Shaping a nanobody against the ribonuclease VapC

This largely helical site on VapC, a ribonuclease from Actinomycetota, poses a mixed chemical problem. Leucines and a valine lie among serines, arginines and an aspartate, so a binder must cover oily surface without stranding polar groups away from water.

Target sequence: MSLLADTSAWIEYLRDTGSPGCEAIDRGLRGGDLLVTDVVTMEVLAGARDDADELRLASLLSVATSVPVEREDWPSAAQLHRACRTGGETVRRLPDCLIAAVAIRAGVALLHCDGDFETLARHTALRARTA

Starting nanobody: QVQLQESGGGLVQAGGSLRLSCAASGSLSIVTSPGWYRQAPGKEREFVATIFANDETYYADSVKGRFTISRDNAKNTVYLQMNSLKPEDTAVYYCAVIPLSGSPSPRLEIYWGQGTQVTVSS

Predicted structure:
Amino acid sequence: MSLLADTSAWIEYLRDTGSPGCEAIDRGLRGGDLLVTDVVTMEVLAGARDDADELRLASLLSVATSVPVEREDWPSAAQLHRACRTGGETVRRLPDCLIAAVAIRAGVALLHCDGDFETLARHTALRARTA
Amino acid sequence: QVQLQESGGGLVQAGGSLRLSCAASGSLSIVTSPGWYRQAPGKEREFVATIFANDETYYADSVKGRFTISRDNAKNTVYLQMNSLKPEDTAVYYCAVIPLSGSPSPRLEIYWGQGTQVTVSS
């Protein structure tokens, strides 16, 4: 089963925390069924310490299959944010709503370790899997 | 463990061409950053070129337009075609890979080949 990995899961992998998320990323990379979207790529690469580090991170991310952000994901993300607010909860980061919109459109579960996605899963069609 | 064997180096006149090959134990489709680095005497090892799992290629500015990296996954081999060679390209060229180990940075370990000498005379 393909999984879209959120930035928080990639960070667990990169820190080598030994967490279930770290193992899930490793299995997905080796099995060829891990997905990454543009927002996640941007956030992971923004964490690079220098050009050499950015190259290594980009190379790692290239093993995952890219799911591009589409024009329709932007208004969908806004609607996801509003759905959570209508349900009495606030997602803190709009980029997390965009990542969720991509996962919903792609029909895949989202691997994460960030409470925003648990909030989104309670109020939207997002299928979230805690790392 | 990963073992790398470079070949194709040698002596060539300025303006000439060489093709380097790097054969690896294991599948290059599982590794990140298979590529080439070089080290001239008295200088630090520097990046030359890499090819990603999705076939995107990246080059150092000093070699753009002159060098081309490619790979053959069936042979577990990465190639560096070097054209329009200049005396400043003289160096030991190293093949490098980062195997997918399940351990990310800082535990991403670079495996180096033995190196092959490229000498460009004027």

Every structure and effect on binding here is a model's prediction, not a measurement. Numbering runs sequentially along each chain, and residues belong to the nanobody unless labelled as the target's. Its three binding loops are CDR1, CDR2 and CDR3. Each design modifies the current lead, initially the starting nanobody.

1. Leucine goes in place of CDR2's Phe52, which rests against target Leu55, Ala58, Ser59 and Ser62. CDR3 takes glutamine, phenylalanine and tyrosine in place of Ser105, Pro106 and Arg107, the last salt-bridged to target Asp16. The design ranks far lower, with no reliable placement. Losing the charge pair may contribute, but no substitution is isolated.

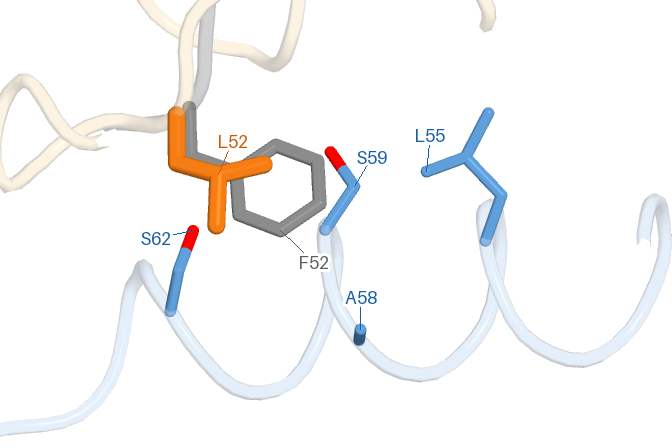
Leucine (orange) in place of Phe52 (gray), overlaid on the earlier pose beside target Leu55, Ala58, Ser59 and Ser62 (blue). Only one of the repeated predictions is pictured each time, with dashes for its possible hydrogen bonds; only those that persist from model to model count as bonds in the text.

2. CDR3 receives tryptophan in place of Leu100, which contacts target Leu29 and Arg30, with histidine and tyrosine in place of the unengaged Ser103 and Ser105. This is computed to be strongly unfavorable, and the docking becomes uncertain. Tryptophan may not fit the space that suits leucine.

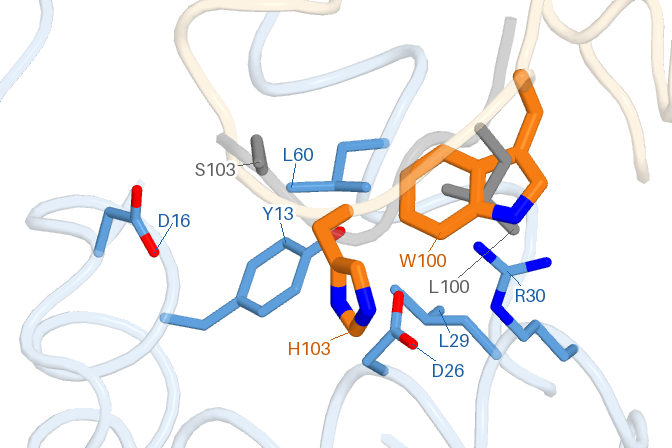
Trp100 and His103 with target Tyr13, Leu29 and Arg30.

3. Glutamate stands in place of CDR1's Ser33, hydrogen-bonded to target Ser59; valine in place of Leu100, against target Leu29; and arginine in place of Gly102, which grazes target Asp16 and Arg30. The result ranks much worse. No dependable complex emerges, though valine plausibly lacks leucine's reach.

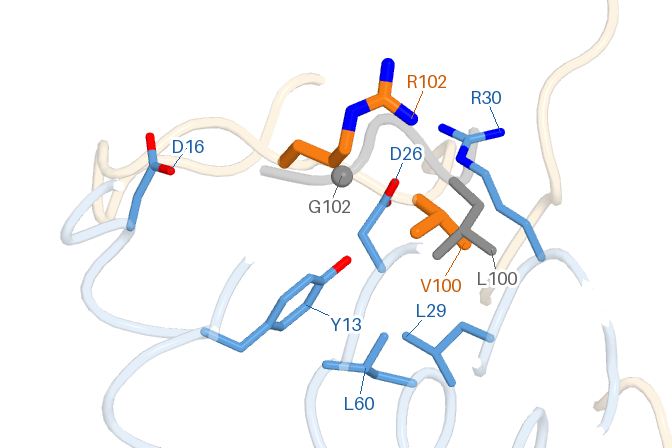
Arg102 and Val100 overlaid near target Asp16, Leu29 and Arg30.

4. CDR1 takes leucine in place of Thr32, which touches target Leu60 and Val63. CDR3 takes glycine and methionine in place of Pro104 and Leu108, neither steadily in contact. The design ranks higher and becomes the current lead. Leu32 keeps target Leu60, while Met108 reaches target Arg56 and Leu60, so added nonpolar coverage may explain the gain.

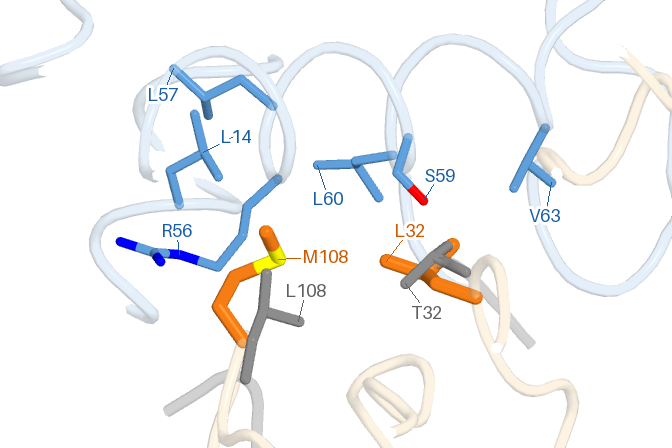
Leu32 and Met108 with target Arg56, Leu60 and Val63.

5. Methionine and tyrosine go in place of the unengaged Pro34 (CDR1) and Ser105, and leucine in place of Phe52, which spans target Leu55 to Ser62. Superior by the score, this becomes the current lead. Tyr105 meets target Leu14, Asp53 and Leu57, adding a backbone hydrogen bond to the first, and may anchor CDR3. Leu52 gives up target Leu55, and Met34 finds no partner. Leu52 and Tyr105 each appear in an earlier rejected design, so a group's failure need not condemn every member.

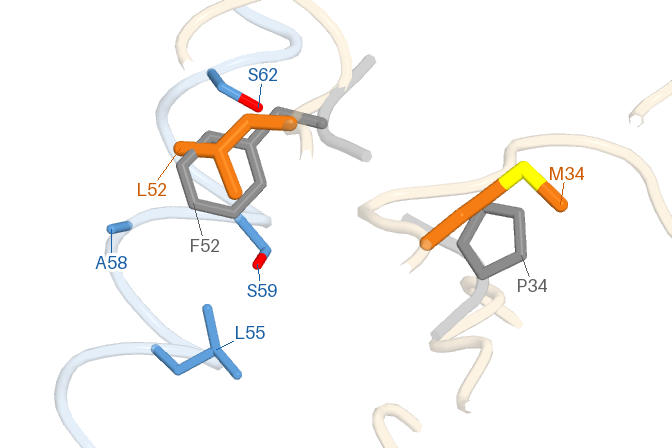
Leu52 and Met34 with target Leu55, Ala58, Ser59 and Ser62.

6. Tryptophan and tyrosine come in place of Ile30 and Leu32, which together cover target Arg30, Ser59, Leu60 and Val63. Glutamate comes in place of Ser101, near target Arg30, and methionine in place of Ser103, which contacts target Tyr13 and Asp16. The design ranks far lower and cannot be placed reliably. The aromatic rings may crowd CDR1.

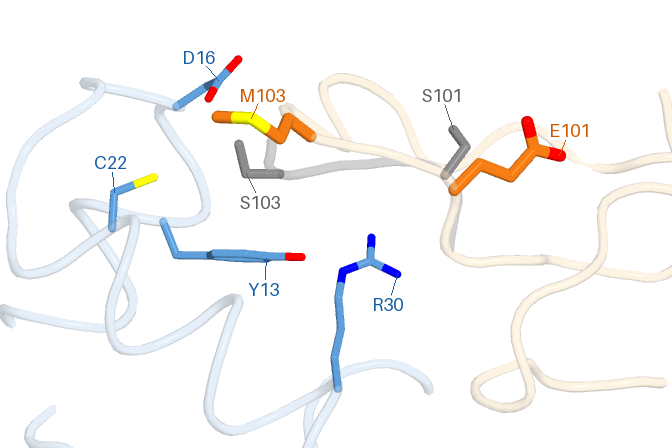
Met103 and Glu101 overlaid near target Tyr13, Asp16 and Arg30.

7. Tyrosine, glutamate and glutamine appear in place of Leu32, Leu52 and Asn54, all lying along the target helix between Ala58 and Ser62. The combination is computed to be very unfavorable. Its geometry is unresolved, but burying a charge at position 52 would probably be costly.

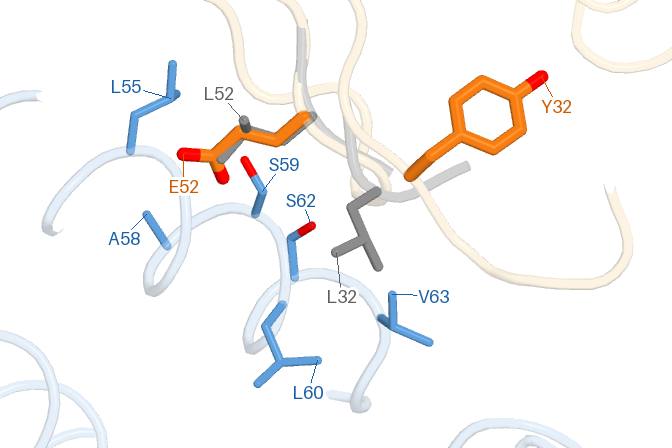
Glu52 and Tyr32 overlaid near target Ala58, Ser59 and Leu60.

8. CDR3 takes proline in place of Ser101, which brushes target Arg30; arginine in place of Gly102, hydrogen-bonded to target Tyr13; glycine in place of the unengaged Pro106; and aspartate in place of Ile110, which skims target Arg56. This ranks better and is carried forward. Asp110 forms a salt bridge with target Arg56, Pro101 makes a backbone hydrogen bond with target Arg30, and Phe47 and Tyr58 settle against target Leu55. Charge pairing and a reshaped loop may both help.

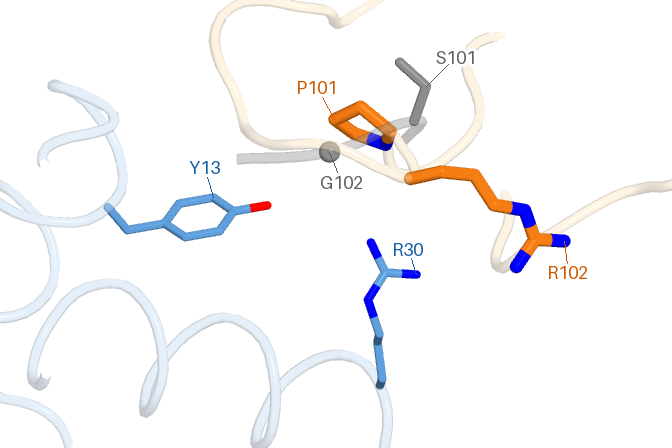
Pro101 and Arg102 with target Tyr13 and Arg30.

9. Leucine goes in place of Ile98, lightly touching target Arg56, with glutamate and tyrosine in place of Arg107 and Glu109, both currently without steady partners. The ranking is essentially unchanged, and the current lead stays. Ser33 regains a hydrogen bond to target Ser59 while Asp110 loses its salt bridge, possibly an even trade.

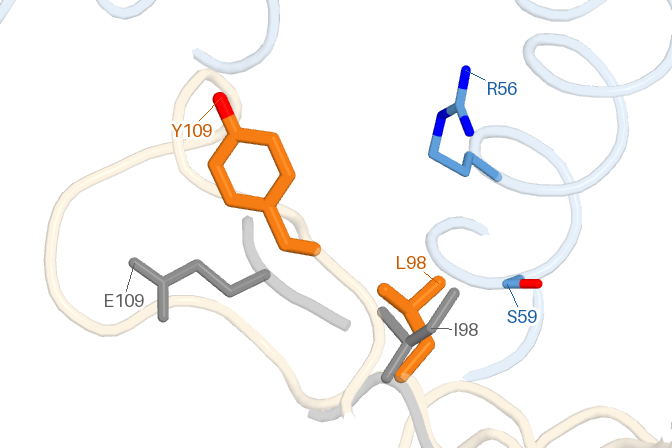
Leu98 and Tyr109 with target Arg56 and Ser59.

10. Asparagine and tryptophan stand in place of Leu100 and Pro101, which hold target Leu29 and Arg30, and lysine in place of Gly104, near target Asp16. The design is markedly inferior by the score. The nanobody shifts, Asn100 moves to target Ser59 and Val63, and Ile30 loses its contacts, suggesting that this stretch of CDR3 helps position CDR1 too.

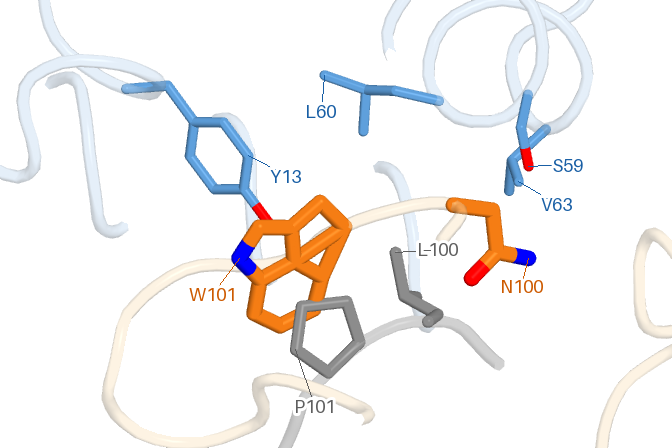
Trp101 and Asn100 near target Tyr13, Ser59 and Val63, with the earlier binder overlaid.

11. Isoleucine goes in place of Leu32, against target Ser59 and Leu60; arginine and asparagine in place of Ser103 and Gly104, near target Asp16; and threonine in place of Tyr105, now against target Tyr13, Leu14 and Leu60. It ranks about level and is not kept. Ile32 preserves the packing, and Thr105 hydrogen-bonds to target Tyr13 and Asp16, perhaps offsetting the lost ring.

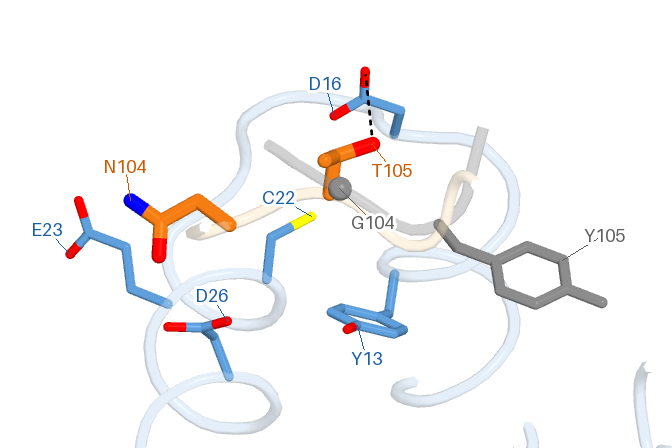
Thr105 and Asn104 near target Tyr13, Asp16 and Glu23, with the earlier binder overlaid.

12. Glutamine comes in place of Asn54, beside target Ser62, with glutamate and aspartate in place of Leu100 and Tyr105, whose partners include target Leu29 and Leu14 respectively. This ranks much lower, without a credible docking. Carboxylates are probably poor covers for those leucines.

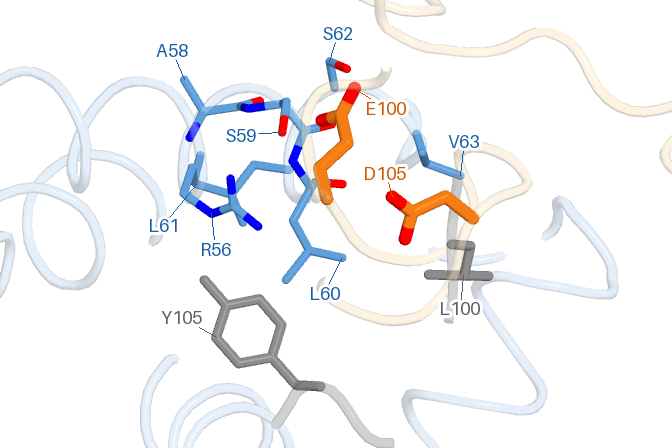
Asp105 and Glu100 overlaid on the earlier pose, with target Arg56, Leu60 and Val63.

13. Isoleucine sits in place of Leu52, against target Ala58, Ser59 and Ser62, with glycine and aspartate in place of Arg102 and Gly106, which graze target Arg30 and Asp16 respectively. The set is computed to be highly unfavorable, leaving placement uncertain. Isoleucine's branching may fit poorly, or target Asp16 may repel the new aspartate.

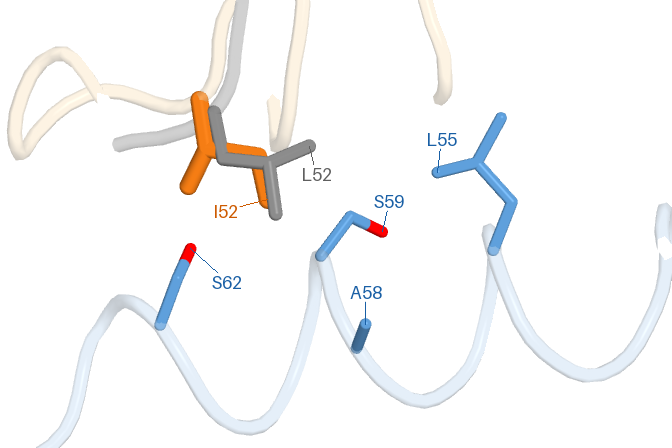
Ile52 overlaid near target Ala58, Ser59 and Ser62.

14. Leucines go in place of Ile30, on target Arg30 and Val63, and Ile98, near target Arg56. Serine goes in place of Gly104, near target Asp16, and arginine in place of Tyr105, on target Tyr13, Leu14 and Leu60. The computed effect is neutral, so the current lead stands. Arg105 meets target Asp16, while Leu98 and Met108 add packing that may compensate for the tyrosine.

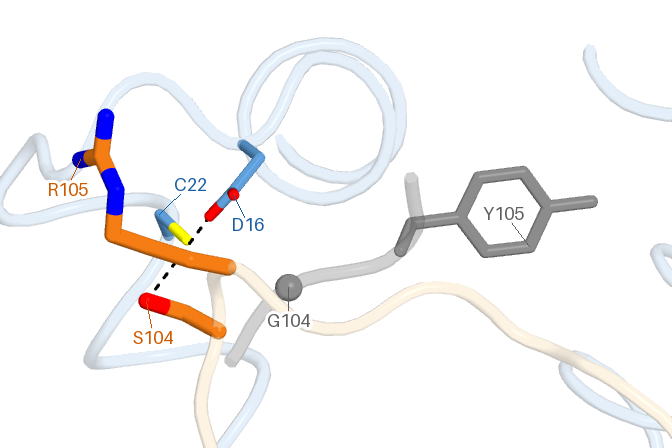
Arg105 and Ser104 near target Asp16 and Cys22, with the earlier binder overlaid.

15. Isoleucine and lysine come in place of the unengaged Val31 and Glu109, with alanine and serine in place of Arg102 and Gly104, which brush target Arg30 and Asp16. The design ranks about equally and is set aside. Ala102 gains a backbone hydrogen bond to target Arg30 and Ser104 bonds to target Asp16, but such bonds may merely replace those to water.

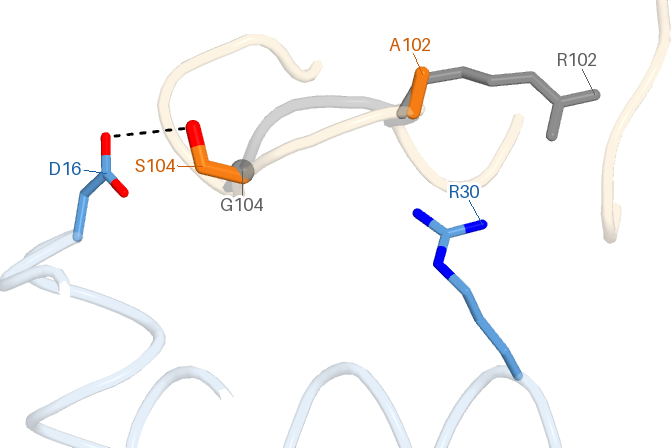
Ser104 and Ala102 with target Asp16 and Arg30.

16. Phenylalanine and tryptophan appear in place of Pro101 and Arg102, both at target Arg30, and arginine in place of Gly106, near target Asp16. The result ranks far worse. No trustworthy arrangement is found, perhaps because the loop cannot accommodate so much bulk.

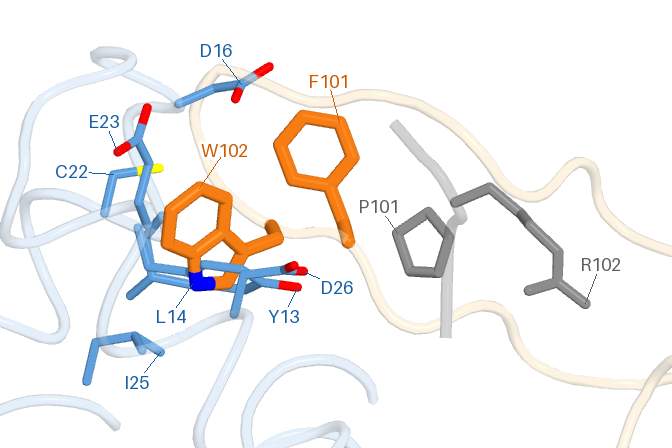
Trp102 and Phe101 overlaid near target Tyr13, Asp16 and Asp26.

17. Arginine goes in place of Asn54, on target Ser62; phenylalanine in place of Tyr105, on target Tyr13, Leu14 and Leu60; and serine in place of Met108, on target Arg56. By the score, this is far inferior. Arg54 adds hydrogen bonds from target Ser62 to Thr65, Phe105 retains both leucines, and Ser108 scarcely reaches target Arg56. Lost methionine packing may matter, but the contacts do not explain so large a drop.

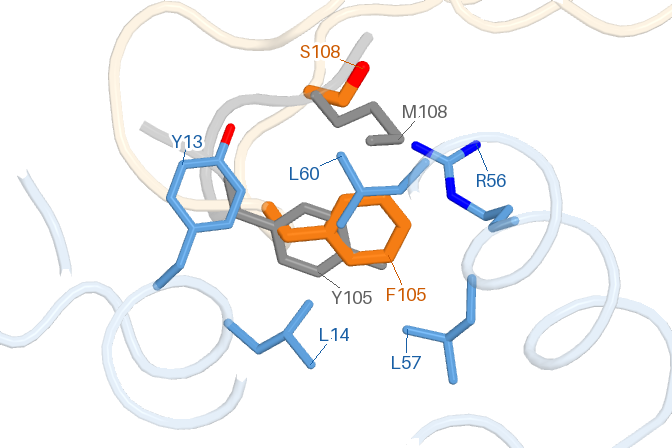
Phe105 and Ser108 with target Leu14, Arg56 and Leu60.

Design 8, which also carries the substitutions of designs 4 and 5, is the best overall. It ranks far higher than the starting nanobody and has a confidently predicted interface.

Final sequence: QVQLQESGGGLVQAGGSLRLSCAASGSLSIVLSMGWYRQAPGKEREFVATILANDETYYADSVKGRFTISRDNAKNTVYLQMNSLKPEDTAVYYCAVIPLPRSGYGRMEDYWGQGTQVTVSS

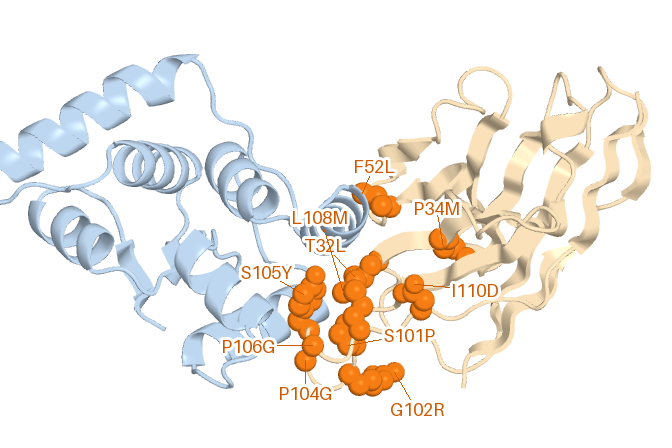
The final complex, with the target pale blue, the nanobody pale orange and its substituted side chains as orange spheres.

The predictions favor moderately sized nonpolar side chains along the target helix from Leu55 to Val63. Ile30, Leu32 and Leu52 supply these, supported by Phe47, Thr50 and Tyr58 at target Leu55 and by Ala53 and Asn54 at target Ser62. In CDR3, they favor leucine at 100 against target Leu29, a backbone hydrogen bond from 101 to target Arg30, and methionine at 108 with aspartate at 110 around target Arg56. Tyrosine suits position 105, although threonine and arginine are tolerated alongside other changes.

Because the substitutions all come in groups, these preferences remain inferences. The predictions argue against aromatic bulk at 30, 32 and 101, acidic side chains at 52, 105 and 106, and replacing Leu100.